A leucine on a helix of the target ATPase lies at the centre of this site, among hydrophobic residues flanked by arginines. The binder is a helical minibinder of 94 residues. All complexes described here are computed models, and the binding outcomes are predicted from them, not measured.

Target sequence: MTVDVQTEIVIDRPRAQVAGYAIDPSNAPEWYVNIESVEWETPAPLGVGSKLAFVARFLGRRLAYTYEIVELVPDERLVMRTAQGPFPMETTYTFAARGNSSTHMTLRNRGEPRGFSAIGAPLMAAAMRRANRQDLAALKARLEALPSKE

Starting binder: DEEDEEDEEEDEDLDPEEVEDAAREYTAAAKRILRARGIDFDEGRVRRVARRFAKKILRIILAVGLSHLLQNMEELGEDLLAELERILLRVFGQ

Computed backbone of the complex, before any changes:
Amino acid sequence: MTVDVQTEIVIDRPRAQVAGYAIDPSNAPEWYVNIESVEWETPAPLGVGSKLAFVARFLGRRLAYTYEIVELVPDERLVMRTAQGPFPMETTYTFAARGNSSTHMTLRNRGEPRGFSAIGAPLMAAAMRRANRQDLAALKARLEALPSKE
Amino acid sequence: DEEDEEDEEEDEDLDPEEVEDAAREYTAAAKRILRARGIDFDEGRVRRVARRFAKKILRIILAVGLSHLLQNMEELGEDLLAELERILLRVFGQ
């Protein structure tokens, strides 16, 4: 059973600023609602093969997921994957310029959870869509509170 | 039809595409349950019952959020199937 959710937003900032902020893993706790910290498992700079531990906390529990960067096109696209745990997932960001001062960003999560019943898949998709919309709204708010770069 | 009357008020808060996605999965699950019990059914009636169930469950899940769902997914799946079966036996098991 596949869960495949894509959400999108328009951020009133230039593409390079939006992509530079969103792709930088040290910024993830600032806009992902459920991420407490991100730690590098491979050295900087970010590139294909980089591994990053995303640490979440919910109801007193710490959950850690290692993502590997599998595709990076500067200012345009990031793809990262985790195969560990009950929910192997691929996360994709895309960024497209809308004139000189706005960006259309998409966030896609796709995966085939292990042990996940068909009855749960639509619930997971609905909940994930809500979470992704919250994350993108937070990203927009953070970026639009900063001075515009060019 | 009962579903039409309830749908007017409850649809305002739910995404129709998410309801149809859940209703599709729950219709499939409901048909499997009824067949295993040897109960004849009209497919249209099963779809209407499944959609009503889907709306109820979606409201609950969206209120508790993704992190809670991830931590409780197996138990929730078992509870949902048990509750769906209980409803089906009440509606179709006469």
């Amino acid at each position: 059973m596949t869960v495949d959710v894509q959400t999108e937003i328009v951020i009133d900032r230039p593409r390079a600023q939006v992509a530079g902020y969103a792709i930088d893993p040290s910024n993830a706790p600032e806009w992902y609602v459920n991420i407490e910290s991100v730690e590098w498992e491979t050295p900087a700079p970010l590139g294909v093969g980089s591994k990053l531990a995303f640490v979440a906390r919910f109801l007193g529990r710490r959950l850690a997921y290692t993502y590997e960067i599998v595709e990076l096109v500067p200012d345009e696209r990031l793809v990262m994957r985790t195969a560990q745990g009950p929910f192997p997932m691929e996360t994709t960001y895309t960024f497209a310029a809308r004139g000189n001062s706005s960006t259309h960003m998409t966030l896609r999560n796709r995966g085939e959870p292990r042990g996940f019943s068909a009855i749960g898949a639509p619930l997971m998709a609905a909940a994930m869509r809500r979470a992704n919309r919250q994350d993108l709204a937070a990203l927009k708010a953070r970026l639009e509170a900063l001075p515009s770069k060019e | 039809d009962e579903e039409d009357e309830e749908d007017e008020e409850e649809d305002e808060d739910l995404d129709p595409e998410e309801v149809e996605d859940a209703a599709r999965e729950y219709t499939a699950a409901a048909k499997r349950i009824l067949r295993a019990r040897g109960i004849d059914f009209d497919e249209g009636r099963v779809r209407r019952v499944a959609r009503r169930f889907a709306k109820k469950i979606l409201r609950i899940i969206l209120a508790v959020g993704l992190s809670h769902l991830l931590q409780n997914m197996e138990e929730l799946g078992e509870d949902l199937l048990a509750e769906l079966e209980r409803i089906l036996l009440r509606v179709f098991g006469q």

## Mutant 1

The p.Leu81Val mutant is predicted to bind less strongly than the starting design. Binder Leu81, on helix 4, rests against target Ile119, which the shorter valine may struggle to reach. No reliable complex emerges, and leucine stays.

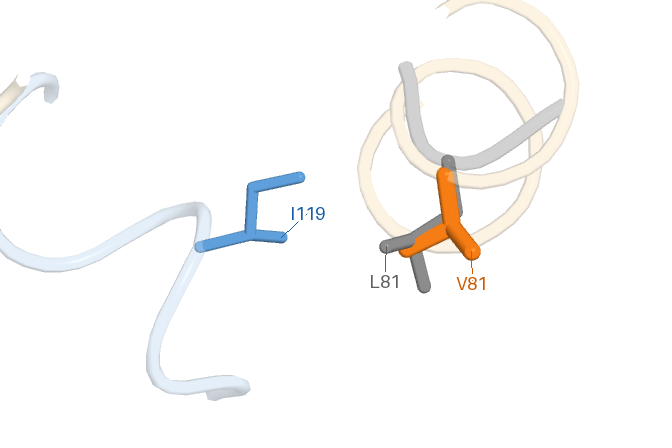
The p.Leu81Val swap overlaid on the earlier pose beside target Ile119, with the old side chain gray, the new orange and target residues blue. Each close-up shows one of several predicted models, with close polar atoms joined by dashes; the text counts only contacts that most of the models share.

## Mutant 2

For p.Glu25Asp with p.Leu80Val, predicted affinity is far lower than for the starting design. Binder Glu25, on helix 2, meets target Pro122, while Leu80, on helix 4, grazes target Ile119 and Leu123. Both swaps shorten side chains, but the modelled placement is uncertain and neither can be singled out.

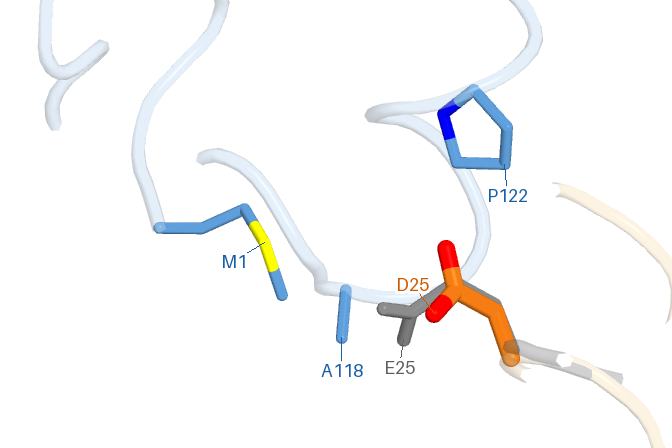
The p.Glu25Asp swap on the earlier pose, with target Met1, Ala118 and Pro122.

## Mutant 3

Predicted binding for p.Glu25Asp alone is weaker than for the starting design. Aspartate keeps the charge but has one less methylene to lay against target Pro122, a plausible cost, though no dependable pose confirms it. The milder loss suggests that p.Leu80Val contributes in the pair.

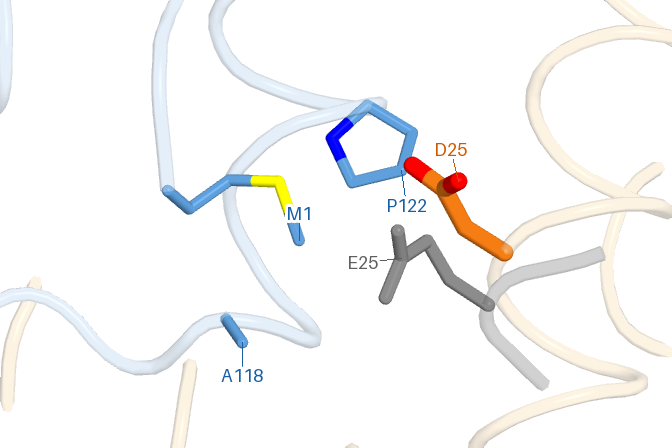
The p.Glu25Asp swap with target Met1, Ala118 and Pro122.

## Mutant 4

The p.Ile61Ala mutant is expected to bind far more strongly than the starting design. Both residues touch target Leu123 from helix 3, so the contacts alone do not explain the gain. A methyl group may let the helices settle together where branched isoleucine crowds them. This becomes the best design so far.

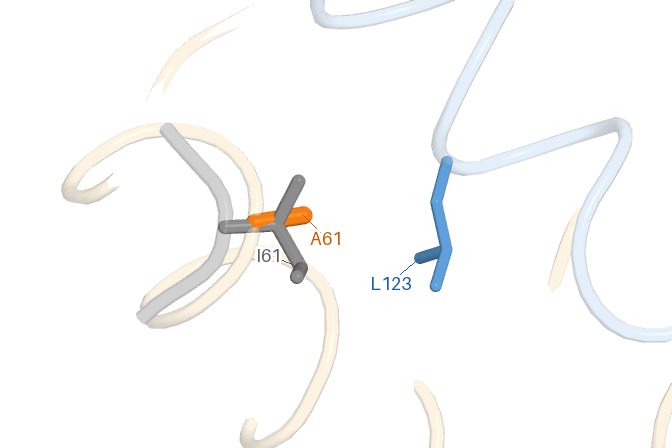
The p.Ile61Ala swap with target Leu123.

## Mutant 5

With p.Tyr26Met and p.Leu66Met, computed affinity falls far below that of the best design so far. Binder Tyr26, on helix 2, lies against target Ile119 and hydrogen-bonds to its backbone; Leu66, on helix 4, nestles among target Met124, Ala127, Met128 and Ala131. Methionine lacks tyrosine's hydroxyl and leucine's branching, and either loss might explain why no convincing complex forms.

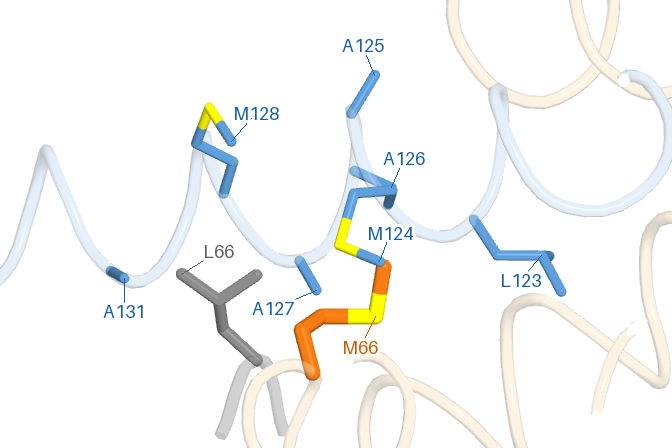
The p.Leu66Met swap on the earlier pose, with target Met124, Ala127, Met128 and Ala131.

## Mutant 6

Modelled binding for p.Leu58Tyr is far weaker than for the best design so far. Binder Leu58, on helix 3, presses against target Leu123. The mutant cannot be placed reliably, perhaps because a large ring with a polar tip fits poorly there.

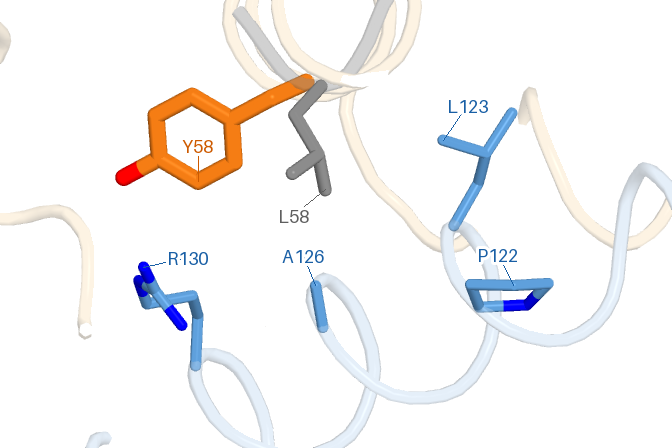
The p.Leu58Tyr swap on the earlier pose, with target Pro122, Leu123, Ala126 and Arg130.

## Mutant 7

The mutant combining p.Gln71Thr and p.Gly77Ser is predicted to bind about as strongly as the best design so far. On helix 4, threonine only brushes target Phe58 and Leu63, where glutamine packs. Serine gains contact with target Phe116, and binder Leu69 with target Leu123. These shifts may cancel, and neither swap is kept.

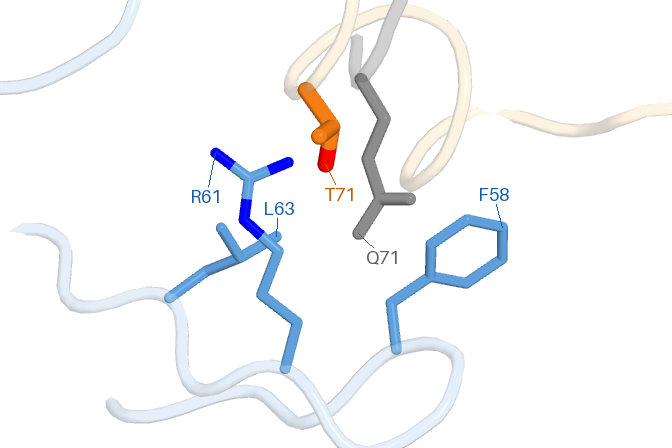
The p.Gln71Thr swap with target Phe58, Arg61 and Leu63.

## Mutant 8

For p.Glu18Tyr with p.Leu81Phe, predicted affinity is far lower than for the best design so far. Binder Glu18, on helix 2, forms salt bridges with target Arg129 and Arg130, which neutral tyrosine cannot replace. Phenylalanine may also crowd target Ile119, but the pose is unresolved and the effects inseparable.

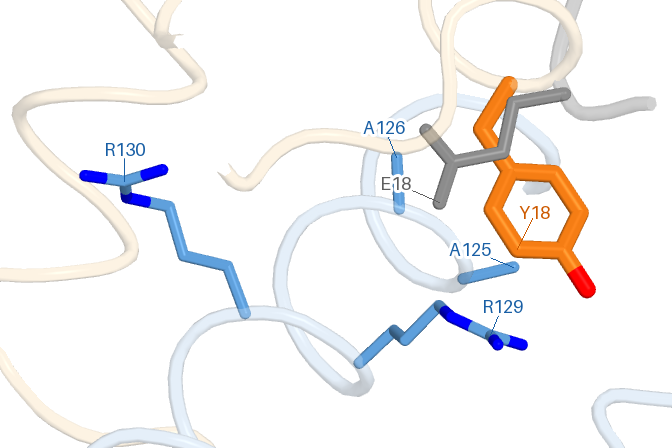
The p.Glu18Tyr swap with target Ala126, Arg129 and Arg130.

## Mutant 9

Computed binding for p.Glu18Lys with p.Leu69Pro is far weaker than for the best design so far. Lysine would bring positive charge toward the same target arginines, while proline could distort helix 4 where binder Leu69 meets target Met124. Either might account for the lack of a credible complex.

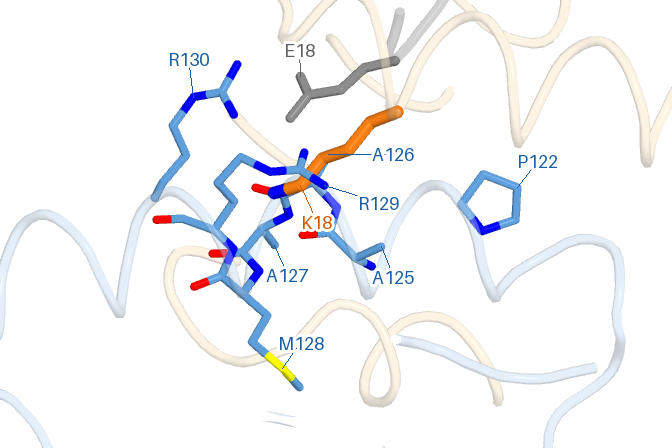
The p.Glu18Lys swap on the earlier pose, with target Ala126, Arg129 and Arg130.

## Mutant 10

The mutant carrying p.Ser67Tyr and p.Met73Val is expected to bind far less strongly than the best design so far. On binder helix 4, Ser67 touches target Phe58, and Met73 reaches target Pro86, Phe116 and Met124. Tyrosine may be too bulky or valine too short; the uncertain model cannot say which.

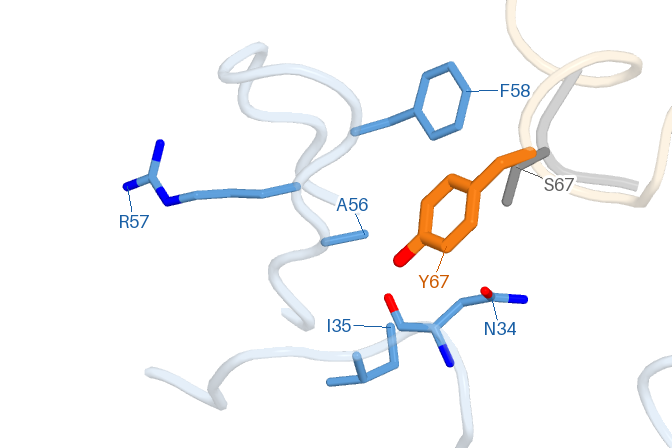
The p.Ser67Tyr swap on the earlier pose, with target Asn34, Ala56 and Phe58.

## Mutant 11

With p.Leu62Tyr, predicted affinity drops below that of the best design so far. Binder Leu62, on helix 3, contacts target Ala126 and Arg130. Tyrosine adds a hydrogen bond to that arginine but loses the alanine, suggesting that snug nonpolar packing is worth more here.

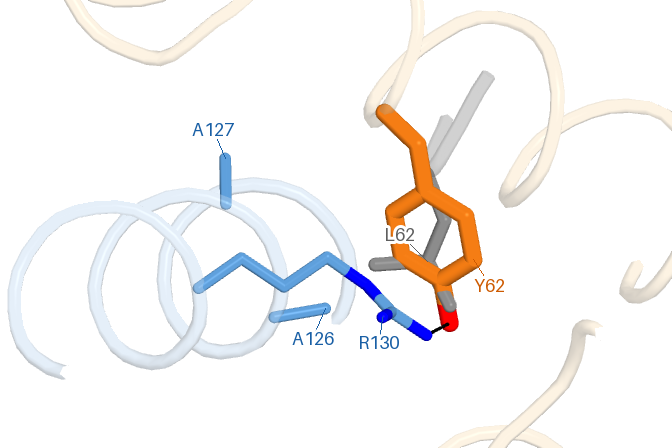
The p.Leu62Tyr swap with target Ala126, Ala127 and Arg130.

## Mutant 12

Modelled binding for p.Ala61Gly is weaker than for the best design so far. Glycine scarcely reaches target Leu123, although binder Leu69 now does. Alanine outranks both its larger and smaller alternatives, probably because its methyl fills a tight space while supporting the helix.

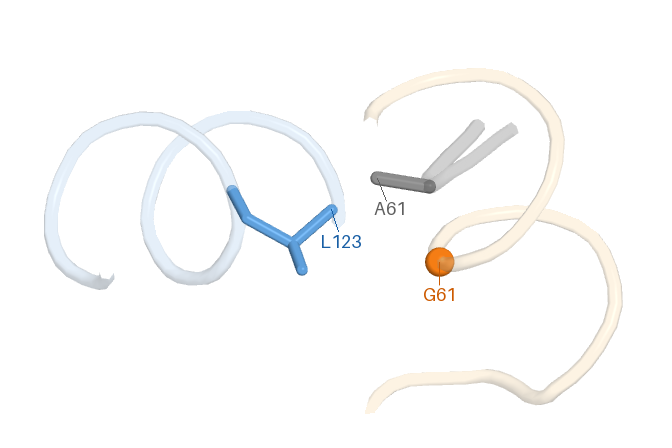
The p.Ala61Gly swap with target Leu123.

## Mutant 13

The p.Ile57Gln mutant is predicted to bind more strongly than the best design so far. Both side chains lean on target Leu123 from helix 3, leaving the gain unexplained by contacts. Glutamine may pack through its methylenes while turning its amide toward water. The swap is carried forward.

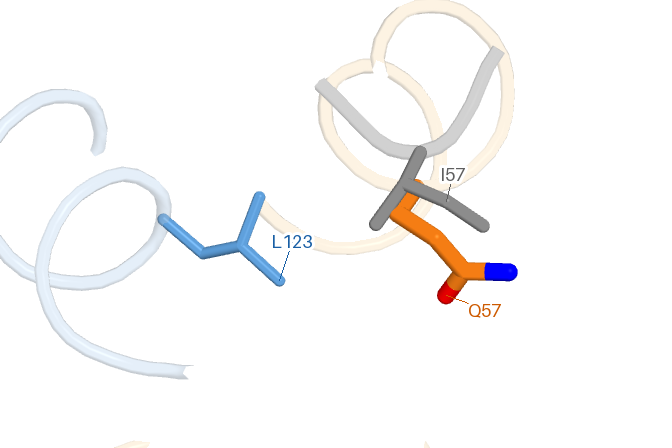
The p.Ile57Gln swap with target Leu123.

## Mutant 14

For p.Tyr26Val, computed affinity is far lower than for the best design so far. Valine still touches target Ile119 but loses the backbone hydrogen bond, and binder Glu18 loses its salt bridge to target Arg130. New contacts from binder Met73 and Leu81 to target Pro113 and Ser117, respectively, do not compensate. Tyrosine may therefore help position helix 2 as a whole.

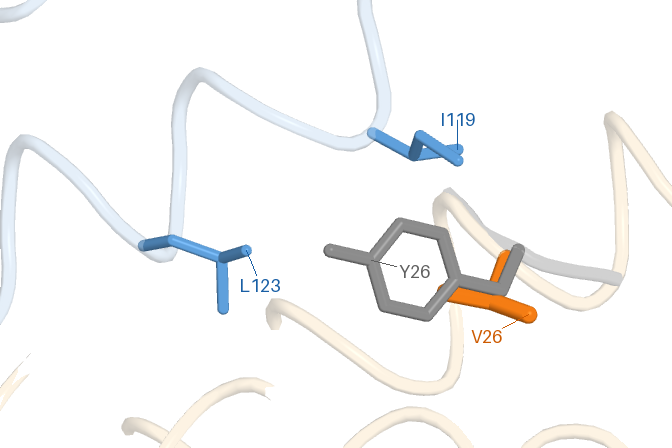
The p.Tyr26Val swap with target Ile119 and Leu123.

## Mutant 15

Predicted binding for p.Leu80Val is about level with the best design so far. Binder Leu80 by now packs against target Ile119 and Leu123; valine keeps only the former, while binder Leu70 gains target Pro86. Its apparent cost alongside p.Glu25Asp may thus depend on the surrounding sequence. Leucine is retained.

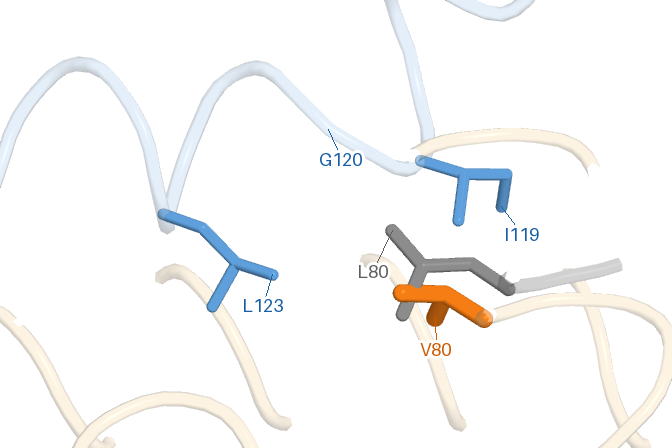
The p.Leu80Val swap with target Ile119, Gly120 and Leu123.

## Mutant 16

The mutant pairing p.Tyr26Phe with p.Gln57Ile is expected to bind far less strongly than the best design so far. Phenylalanine has no hydroxyl for the backbone of target Ile119, and isoleucine undoes the favorable swap beside target Leu123. Both probably contribute, although no trustworthy pose is obtained.

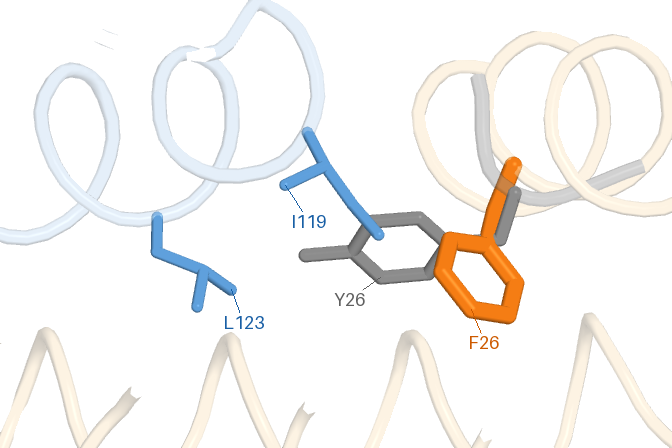
The p.Tyr26Phe swap on the earlier pose, with target Ile119 and Leu123.

## Mutant 17

With p.Ser67Leu and p.Glu78Arg, predicted affinity rises above that of the best design so far. On helix 4, leucine trades serine's hydrogen bond to target Asn34 for packing across target Asn34, Ala56 and Phe58. Arginine lies against target Phe116, whereas glutamate has no lasting partner. That ring also gains binder Leu81 and loses binder Met73. Broader packing may explain the improvement, but neither swap is tested alone, and both are kept.

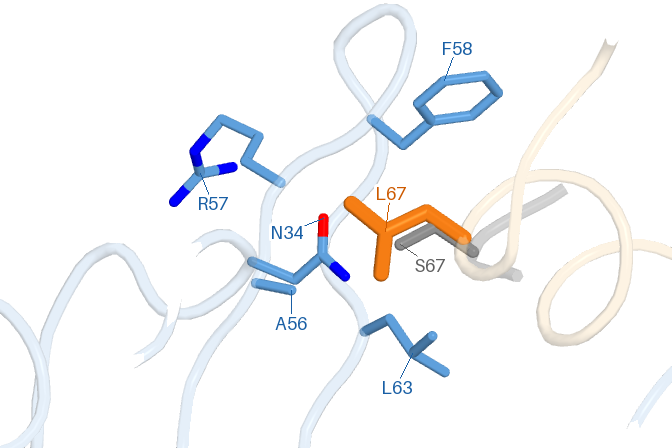
The p.Ser67Leu swap with target Asn34, Ala56 and Phe58.

## Mutant 18

Computed binding for p.Gln71Asp is similar to that of the best design so far. Binder Gln71 now only skims target Phe58, Arg61 and Leu63, whereas aspartate forms a salt bridge with that arginine. The cost of shedding water from the charges may offset their attraction, and the swap is not adopted.

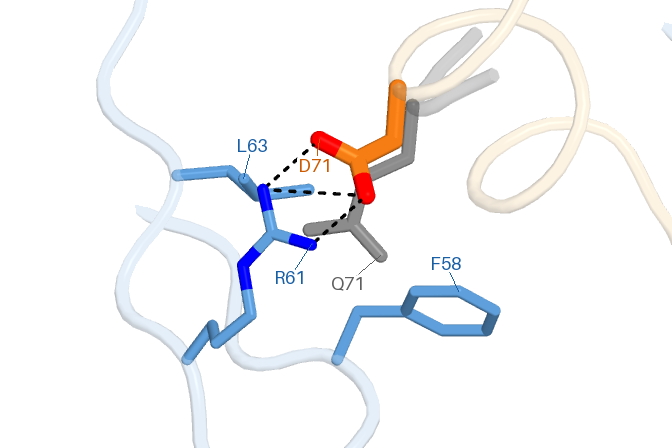
The p.Gln71Asp swap with target Phe58, Arg61 and Leu63.

## The resulting design

The best design overall is mutant 17, which carries p.Ile57Gln, p.Ile61Ala, p.Ser67Leu and p.Glu78Arg and is predicted to bind far more strongly than the start.

Final binder: DEEDEEDEEEDEDLDPEEVEDAAREYTAAAKRILRARGIDFDEGRVRRVARRFAKKQLRIALAVGLLHLLQNMEELGRDLLAELERILLRVFGQ

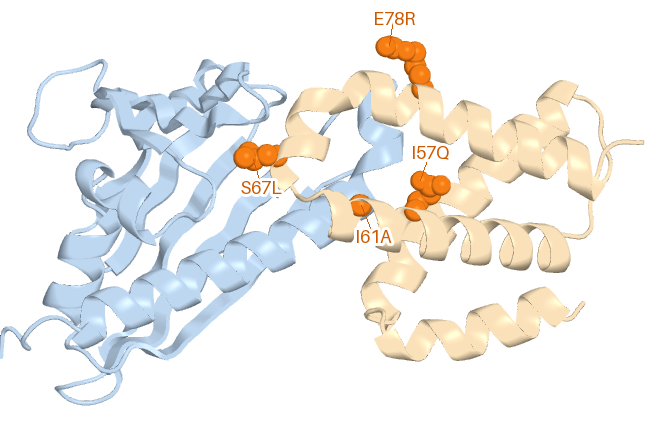
The final complex, with the target pale blue, the binder pale orange and side chains that differ from the start as orange spheres.

The predictions favor a binder that fits closely around target Leu123, with alanine at position 61, leucine at 58 and glutamine at 57. On binder helix 2, they favor tyrosine at 26 to hydrogen-bond to the backbone of target Ile119, and glutamate over aspartate at 25. Glutamate at 18 complements target Arg129 and Arg130, though it is replaced only in double mutants. Leucines suit binder positions 62 and 81, and leucine at 67 together with arginine at 78 extends the packing on target Phe58 and Phe116.

The models disfavor tyrosine at binder positions 58 or 62, isoleucine or glycine at 61, and valine at 26 or 81, while 71 and, in a later design, 80 tolerate the swaps tried. An added hydrogen bond or salt bridge does not by itself raise predicted affinity; this surface appears to want side chains of well-matched size, held in register by the polar contacts of helix 2.